The target is the mutator protein MutT from Bacillota: MDYRYCPYCGTPLVTKTDKEPPCLYCPHCEKFLYRNPMAAVAGIVLNDTGAILLVQRAAGETYPGKWCIPCGHIEWGEDIRAALVREMAEETGLAVTAERIYEVESNFHQPAALSVGCWFMCTVTGGDLQASDDAADARYFHYRYLPELAFPTDRMVLNKLFYQGLLA

The starting design is a 74-residue minibinder: RRREIPQGDSEEASNERYMYALELLMDIQEEGPDADTSEAREVLAYLSPEMLQLAYNFFSVRSIEAAEVIEEFQ

The site is largely made of target loops, which present Y63, F108, H109, P111 and P152. Beside them are E105 on a strand and R155, M156 and N159 on a helix. The binder meets this surface mainly with its first and third helices.

Every structure and effect described here is computed by modelling the complex, not measured. Each step is compared with the reference, the best design up to that point.

Q: Binder E30, on helix 1, forms a salt bridge with target R155 and a hydrogen bond to N159. What does E30T do?

A: It is predicted to weaken binding, and no reliable complex emerges. Threonine is uncharged and probably too short to replace those links.

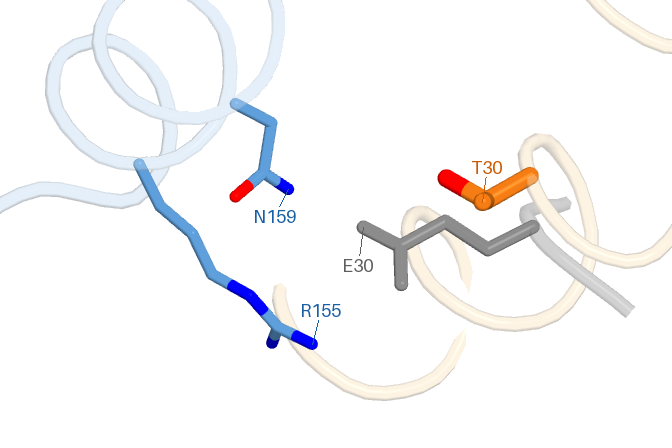
E30T beside target R155 and N159, with the old side chain gray, the new one orange and target residues blue. Each close-up shows one of several predicted models, with close polar atoms joined by dashes; the text follows the consensus of the predictions, so the two can differ.

Q: Binder A13, on helix 1, has no consistent contact with the target. How does A13D fare?

A: Predicted affinity is about the same. Aspartate finds no lasting partner either, which may be why its charge is tolerated.

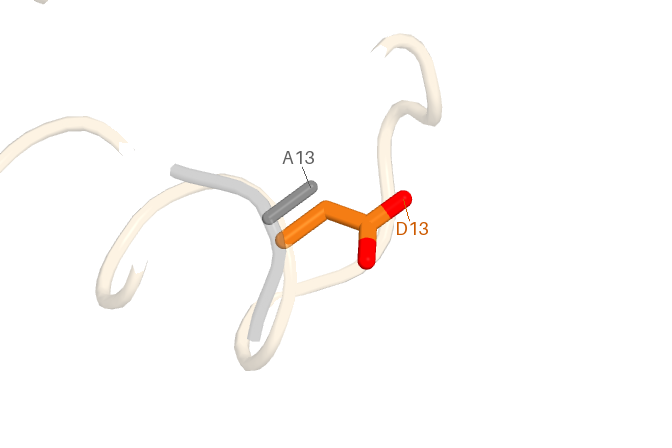
A13D, with no target residue near enough to draw.

Q: Binder M26 lies against target P152, R155 and M156, while F58, on helix 3, meets target F108 and M156. What about M26Y with F58D?

A: The calculation disfavors the pair and leaves the binder's placement uncertain. A charge against hydrophobic residues is likely costly, though the bulkier tyrosine could also be responsible.

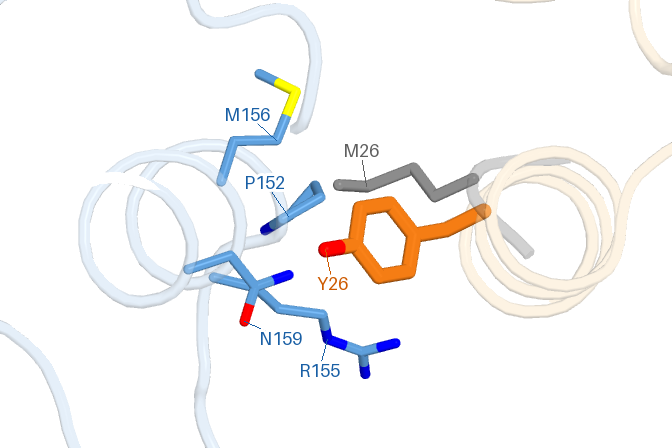
M26Y near target P152, R155, M156 and N159.

Q: Binder M19, on helix 1, rests against target Y63, H109 and P152. What happens when M19G removes its side chain?

A: The predicted effect is neutral. Glycine only grazes target Y63, suggesting that methionine's contacts contribute little.

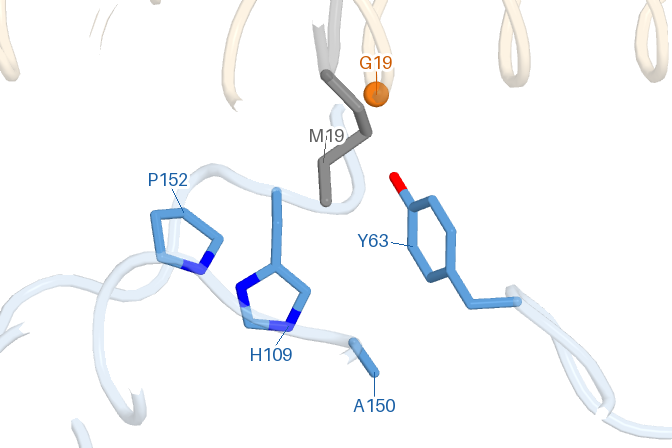
M19G near target Y63, H109, A150 and P152.

Q: Binder L22 touches target H109 and P152, as M19 does, and binder loop residue R62 pairs with target E105. What if M19G comes with L22V and R62E?

A: Predicted affinity is lower, with no dependable arrangement of the chains. Since M19G alone is tolerated, suspicion falls on the shorter valine or on repulsion between binder E62 and target E105.

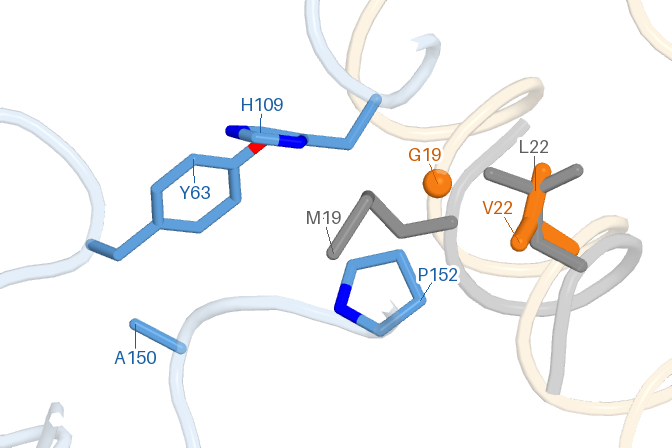
M19G and L22V facing target Y63, H109, A150 and P152.

Q: Binder D27, on helix 1, makes a salt bridge with target R155. How does D27R fare alongside M19V, which replaces the methionine by target Y63?

A: This step is a predicted loss, and the new contacts are unresolved. Placing arginine opposite arginine is a plausible cause, although valine's part cannot be separated.

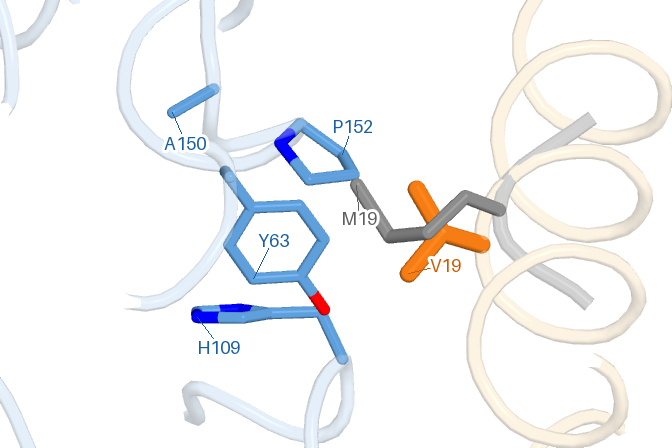
M19V beside target Y63, H109, A150 and P152.

Q: Binder E23, on helix 1, only brushes target R155. Does removing its charge with E23Q matter?

A: The calculation is essentially indifferent. Glutamine keeps the same faint contact, so the charge seems to add little.

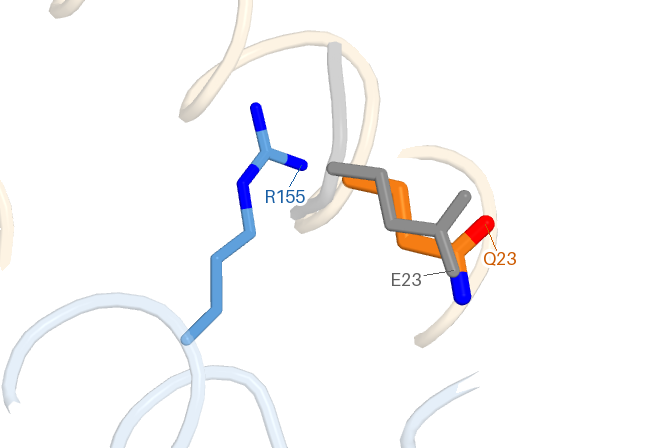
E23Q next to target R155.

Q: Binder Y18 hydrogen-bonds to the backbone of target F108 and nestles against F108, H109 and P111. What comes of Y18W plus R62E, at the bridge to target E105?

A: The predicted effect is negative, and the binder cannot be placed reliably. Tryptophan lacks tyrosine's hydroxyl, but the charge reversal could explain the result too.

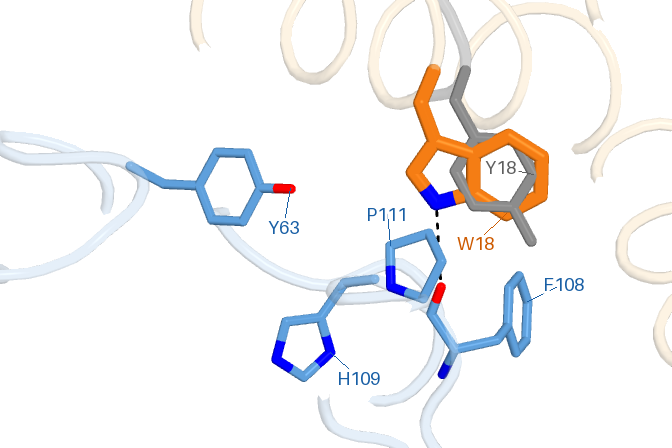
Y18W among target Y63, F108, H109 and P111.

Q: Binder E23 skims target R155, E30 pairs with it, and binder F58 covers target F108 and M156. What do E23I, E30R and F58V do together?

A: They are predicted to weaken binding greatly. No trustworthy complex is available, but repulsion from target R155 and reduced hydrophobic coverage are both reasonable explanations.

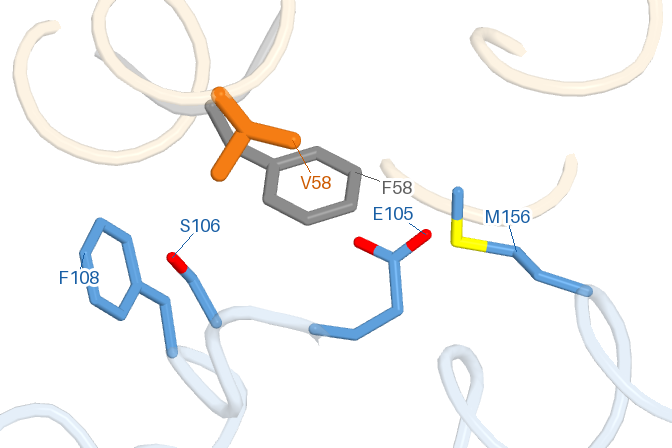
F58V near target E105, S106, F108 and M156.

Q: What about D27H alone, which replaces one of the binder's acidic partners for target R155?

A: It is disfavored by the calculation, with the binding geometry left in doubt. Histidine is mostly neutral and presumably cannot sustain the salt bridge. Taken with E30T, this suggests that both acids matter.

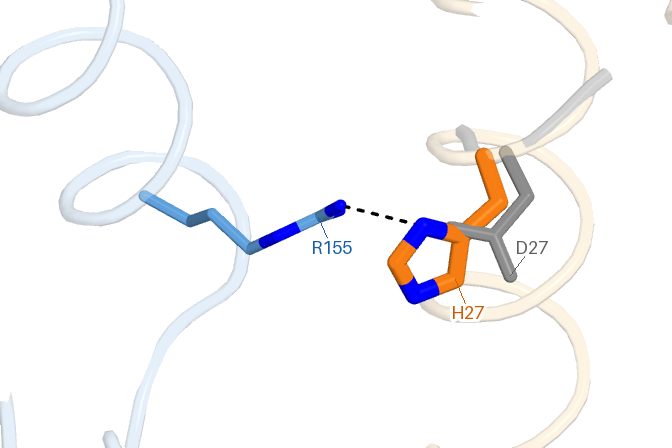
D27H opposite target R155.

Q: Binder M51, on helix 3, leans on target P111. What does trimming it with M51A do?

A: Predicted binding is essentially unchanged. Alanine has no persistent target contact, so this bit of packing appears dispensable.

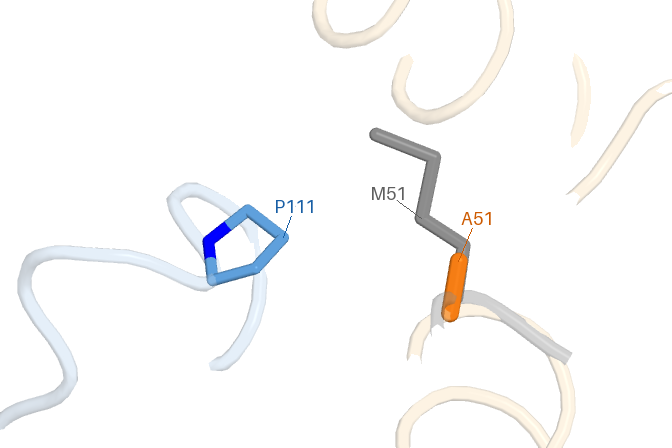
M51A beside target P111.

Q: Binder L54, on helix 3, contacts target F108, P111 and L114. How does L54M fare with Y18N and R62G, which replace the partners of the target's F108 backbone and E105?

A: The predicted loss is large, and the complex is too uncertain to interpret. Losing an aromatic ring and a salt bridge could account for it, leaving methionine's effect unknown.

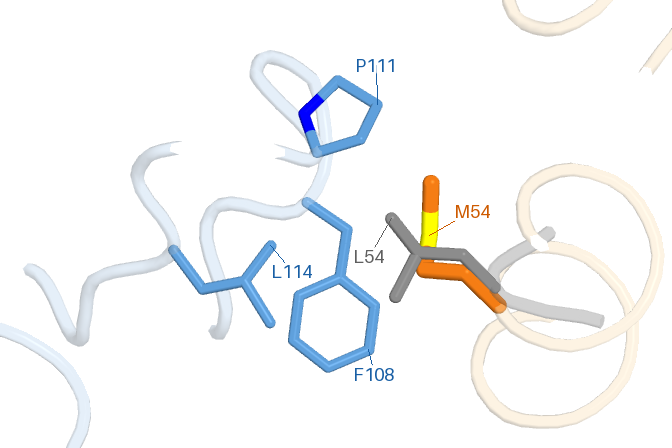
L54M laid onto the reference's pose, with target F108, P111 and L114.

Q: The reference is still the starting design, where M19 and L22 share target H109 and P152, and M19 also reaches Y63. What follows from M19Y with L22F?

A: The pair is predicted to strengthen binding and becomes the reference. Binder Y19 sits against target Y63 and H109 and hydrogen-bonds to K66 and the A150 backbone. Binder F22 keeps leucine's partners and adds target F108. The rings may fill the space between the target loops better, though neither can be credited alone.

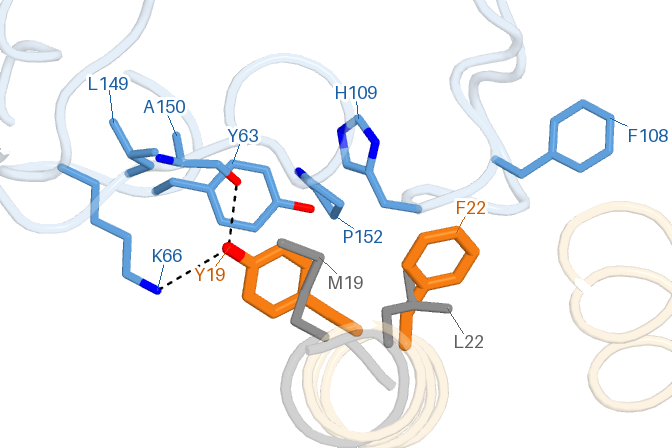
M19Y and L22F with target residues including Y63, K66, F108, H109, A150 and P152.

Q: Binder N15 and Q29 lightly touch target P111 and M156, respectively, while binder L54 meets target F108, P111 and L114. What about N15E, Q29F and L54I?

A: The calculation favors them, and all three are carried forward. Binder E15 grazes target A112, F29 still only brushes target M156, and I54 keeps target F108 and P111 but loses L114. These contacts do not explain the gain.

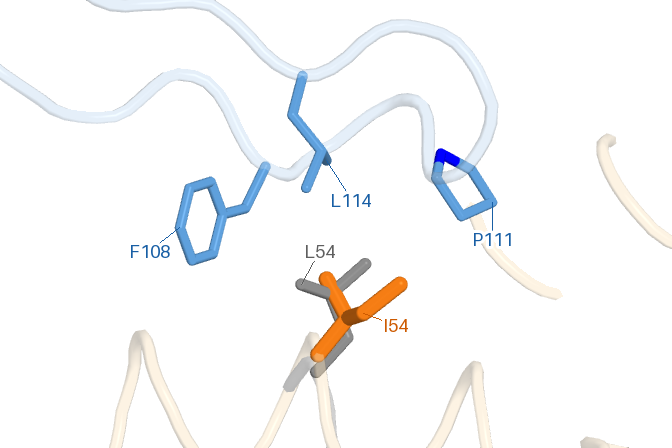
L54I against target F108, P111 and L114.

Q: In this reference, binder E23 makes glancing contact with target K66, L149 and R155. What does E23W do?

A: Predicted affinity is much higher, and W23 joins the reference. It settles against target L149, F151, P152 and R155. Its broad ring probably buries nonpolar surface that glutamate and glutamine leave uncovered.

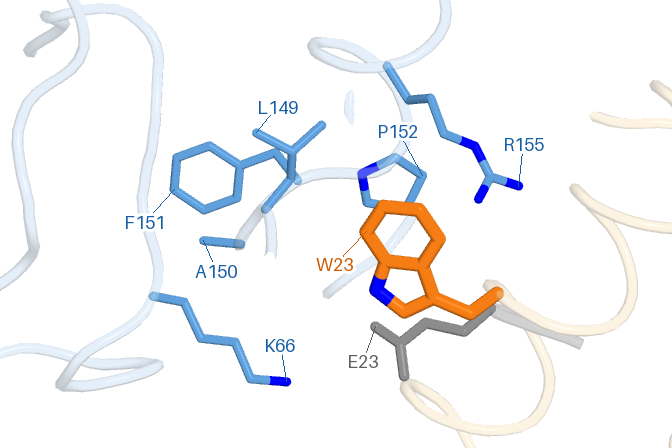
E23W among target K66, L149, A150, F151, P152 and R155.

Q: Binder F22 contacts target F108, H109 and P152, and binder F58 contacts target S106, F108 and M156. How do F22L and F58L fare?

A: The calculation strongly disfavors this step. L22 retains only target H109, and L58 only target F108. Leucine is hydrophobic too, but apparently too small at one or both positions.

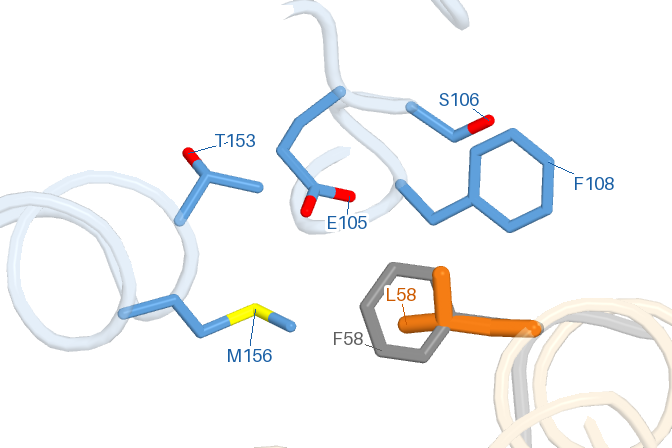
F58L near target E105, S106, F108, T153 and M156.

Q: Binder Y19 engages target Y63, H109 and the A150 backbone, while W23 covers target L149, F151, P152 and R155. What happens with Y19M and W23E?

A: The predicted effect is strongly negative. M19 keeps just target Y63, and E23 hardly reaches target R155. This fits tryptophan's earlier effect, and tyrosine's lost hydrogen bond may add to the cost.

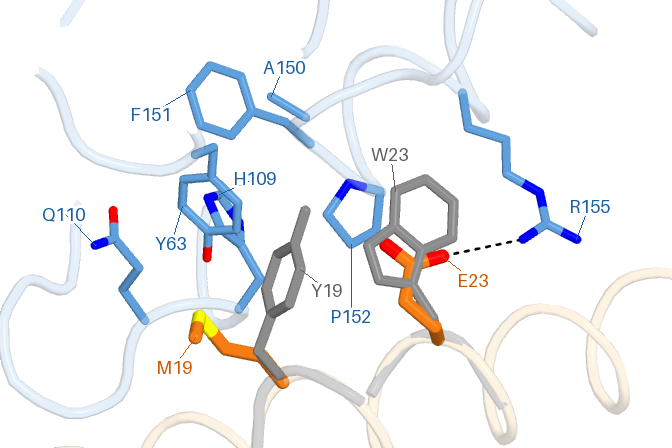
Y19M and W23E with target residues including Y63, H109, A150, F151, P152 and R155.

Q: What if Y19M, at that same contact with the target's A150 backbone, is paired with R62N, at the salt bridge to target E105?

A: Predicted affinity is far lower, so the reference stands. M19 touches target Y63, H109 and P152 without the hydrogen bond, and N62 has no stable partner. Either missing polar link, or both, could be responsible.

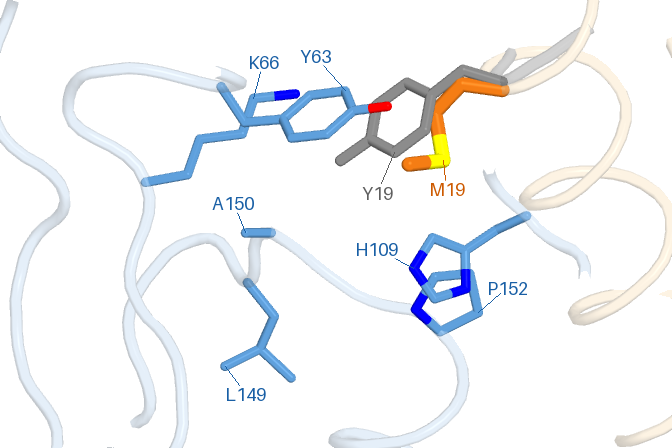
Y19M near target Y63, K66, H109, L149, A150 and P152.

The best design overall carries N15E, M19Y, L22F, E23W, Q29F and L54I. Its interface is modelled with confidence, and its predicted binding is far stronger than the starting design's.

Its sequence is: RRREIPQGDSEEASEERYYYAFWLLMDIFEEGPDADTSEAREVLAYLSPEMLQIAYNFFSVRSIEAAEVIEEFQ

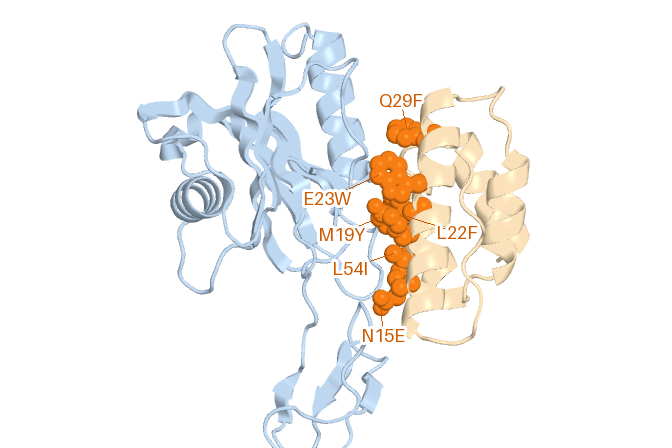
The whole final complex, with the target pale blue, the binder pale orange and side chains that differ from the start as orange spheres.

Against this target, the predictions favor aromatic side chains flanked by salt bridges. The clearest case is binder W23, over target L149, F151 and P152. Binder F22 and F58 meet target F108, while binder Y18 and Y19 combine ring packing with hydrogen bonds to the target backbone at F108 and A150. Support for those four comes from combined changes, so their individual shares are uncertain. Binder M26 and I54 complete the hydrophobic face, whereas A13 and M51 each tolerate the replacement tried.

Around that face, the calculation prefers acids at binder positions 27 and 30 for target R155, and probably arginine at 62 for target E105, although R62 is never changed alone. The changes it argues against are neutralizing or reversing those charges, shrinking the aromatic residues, and probably placing a charge against target F108 and M156.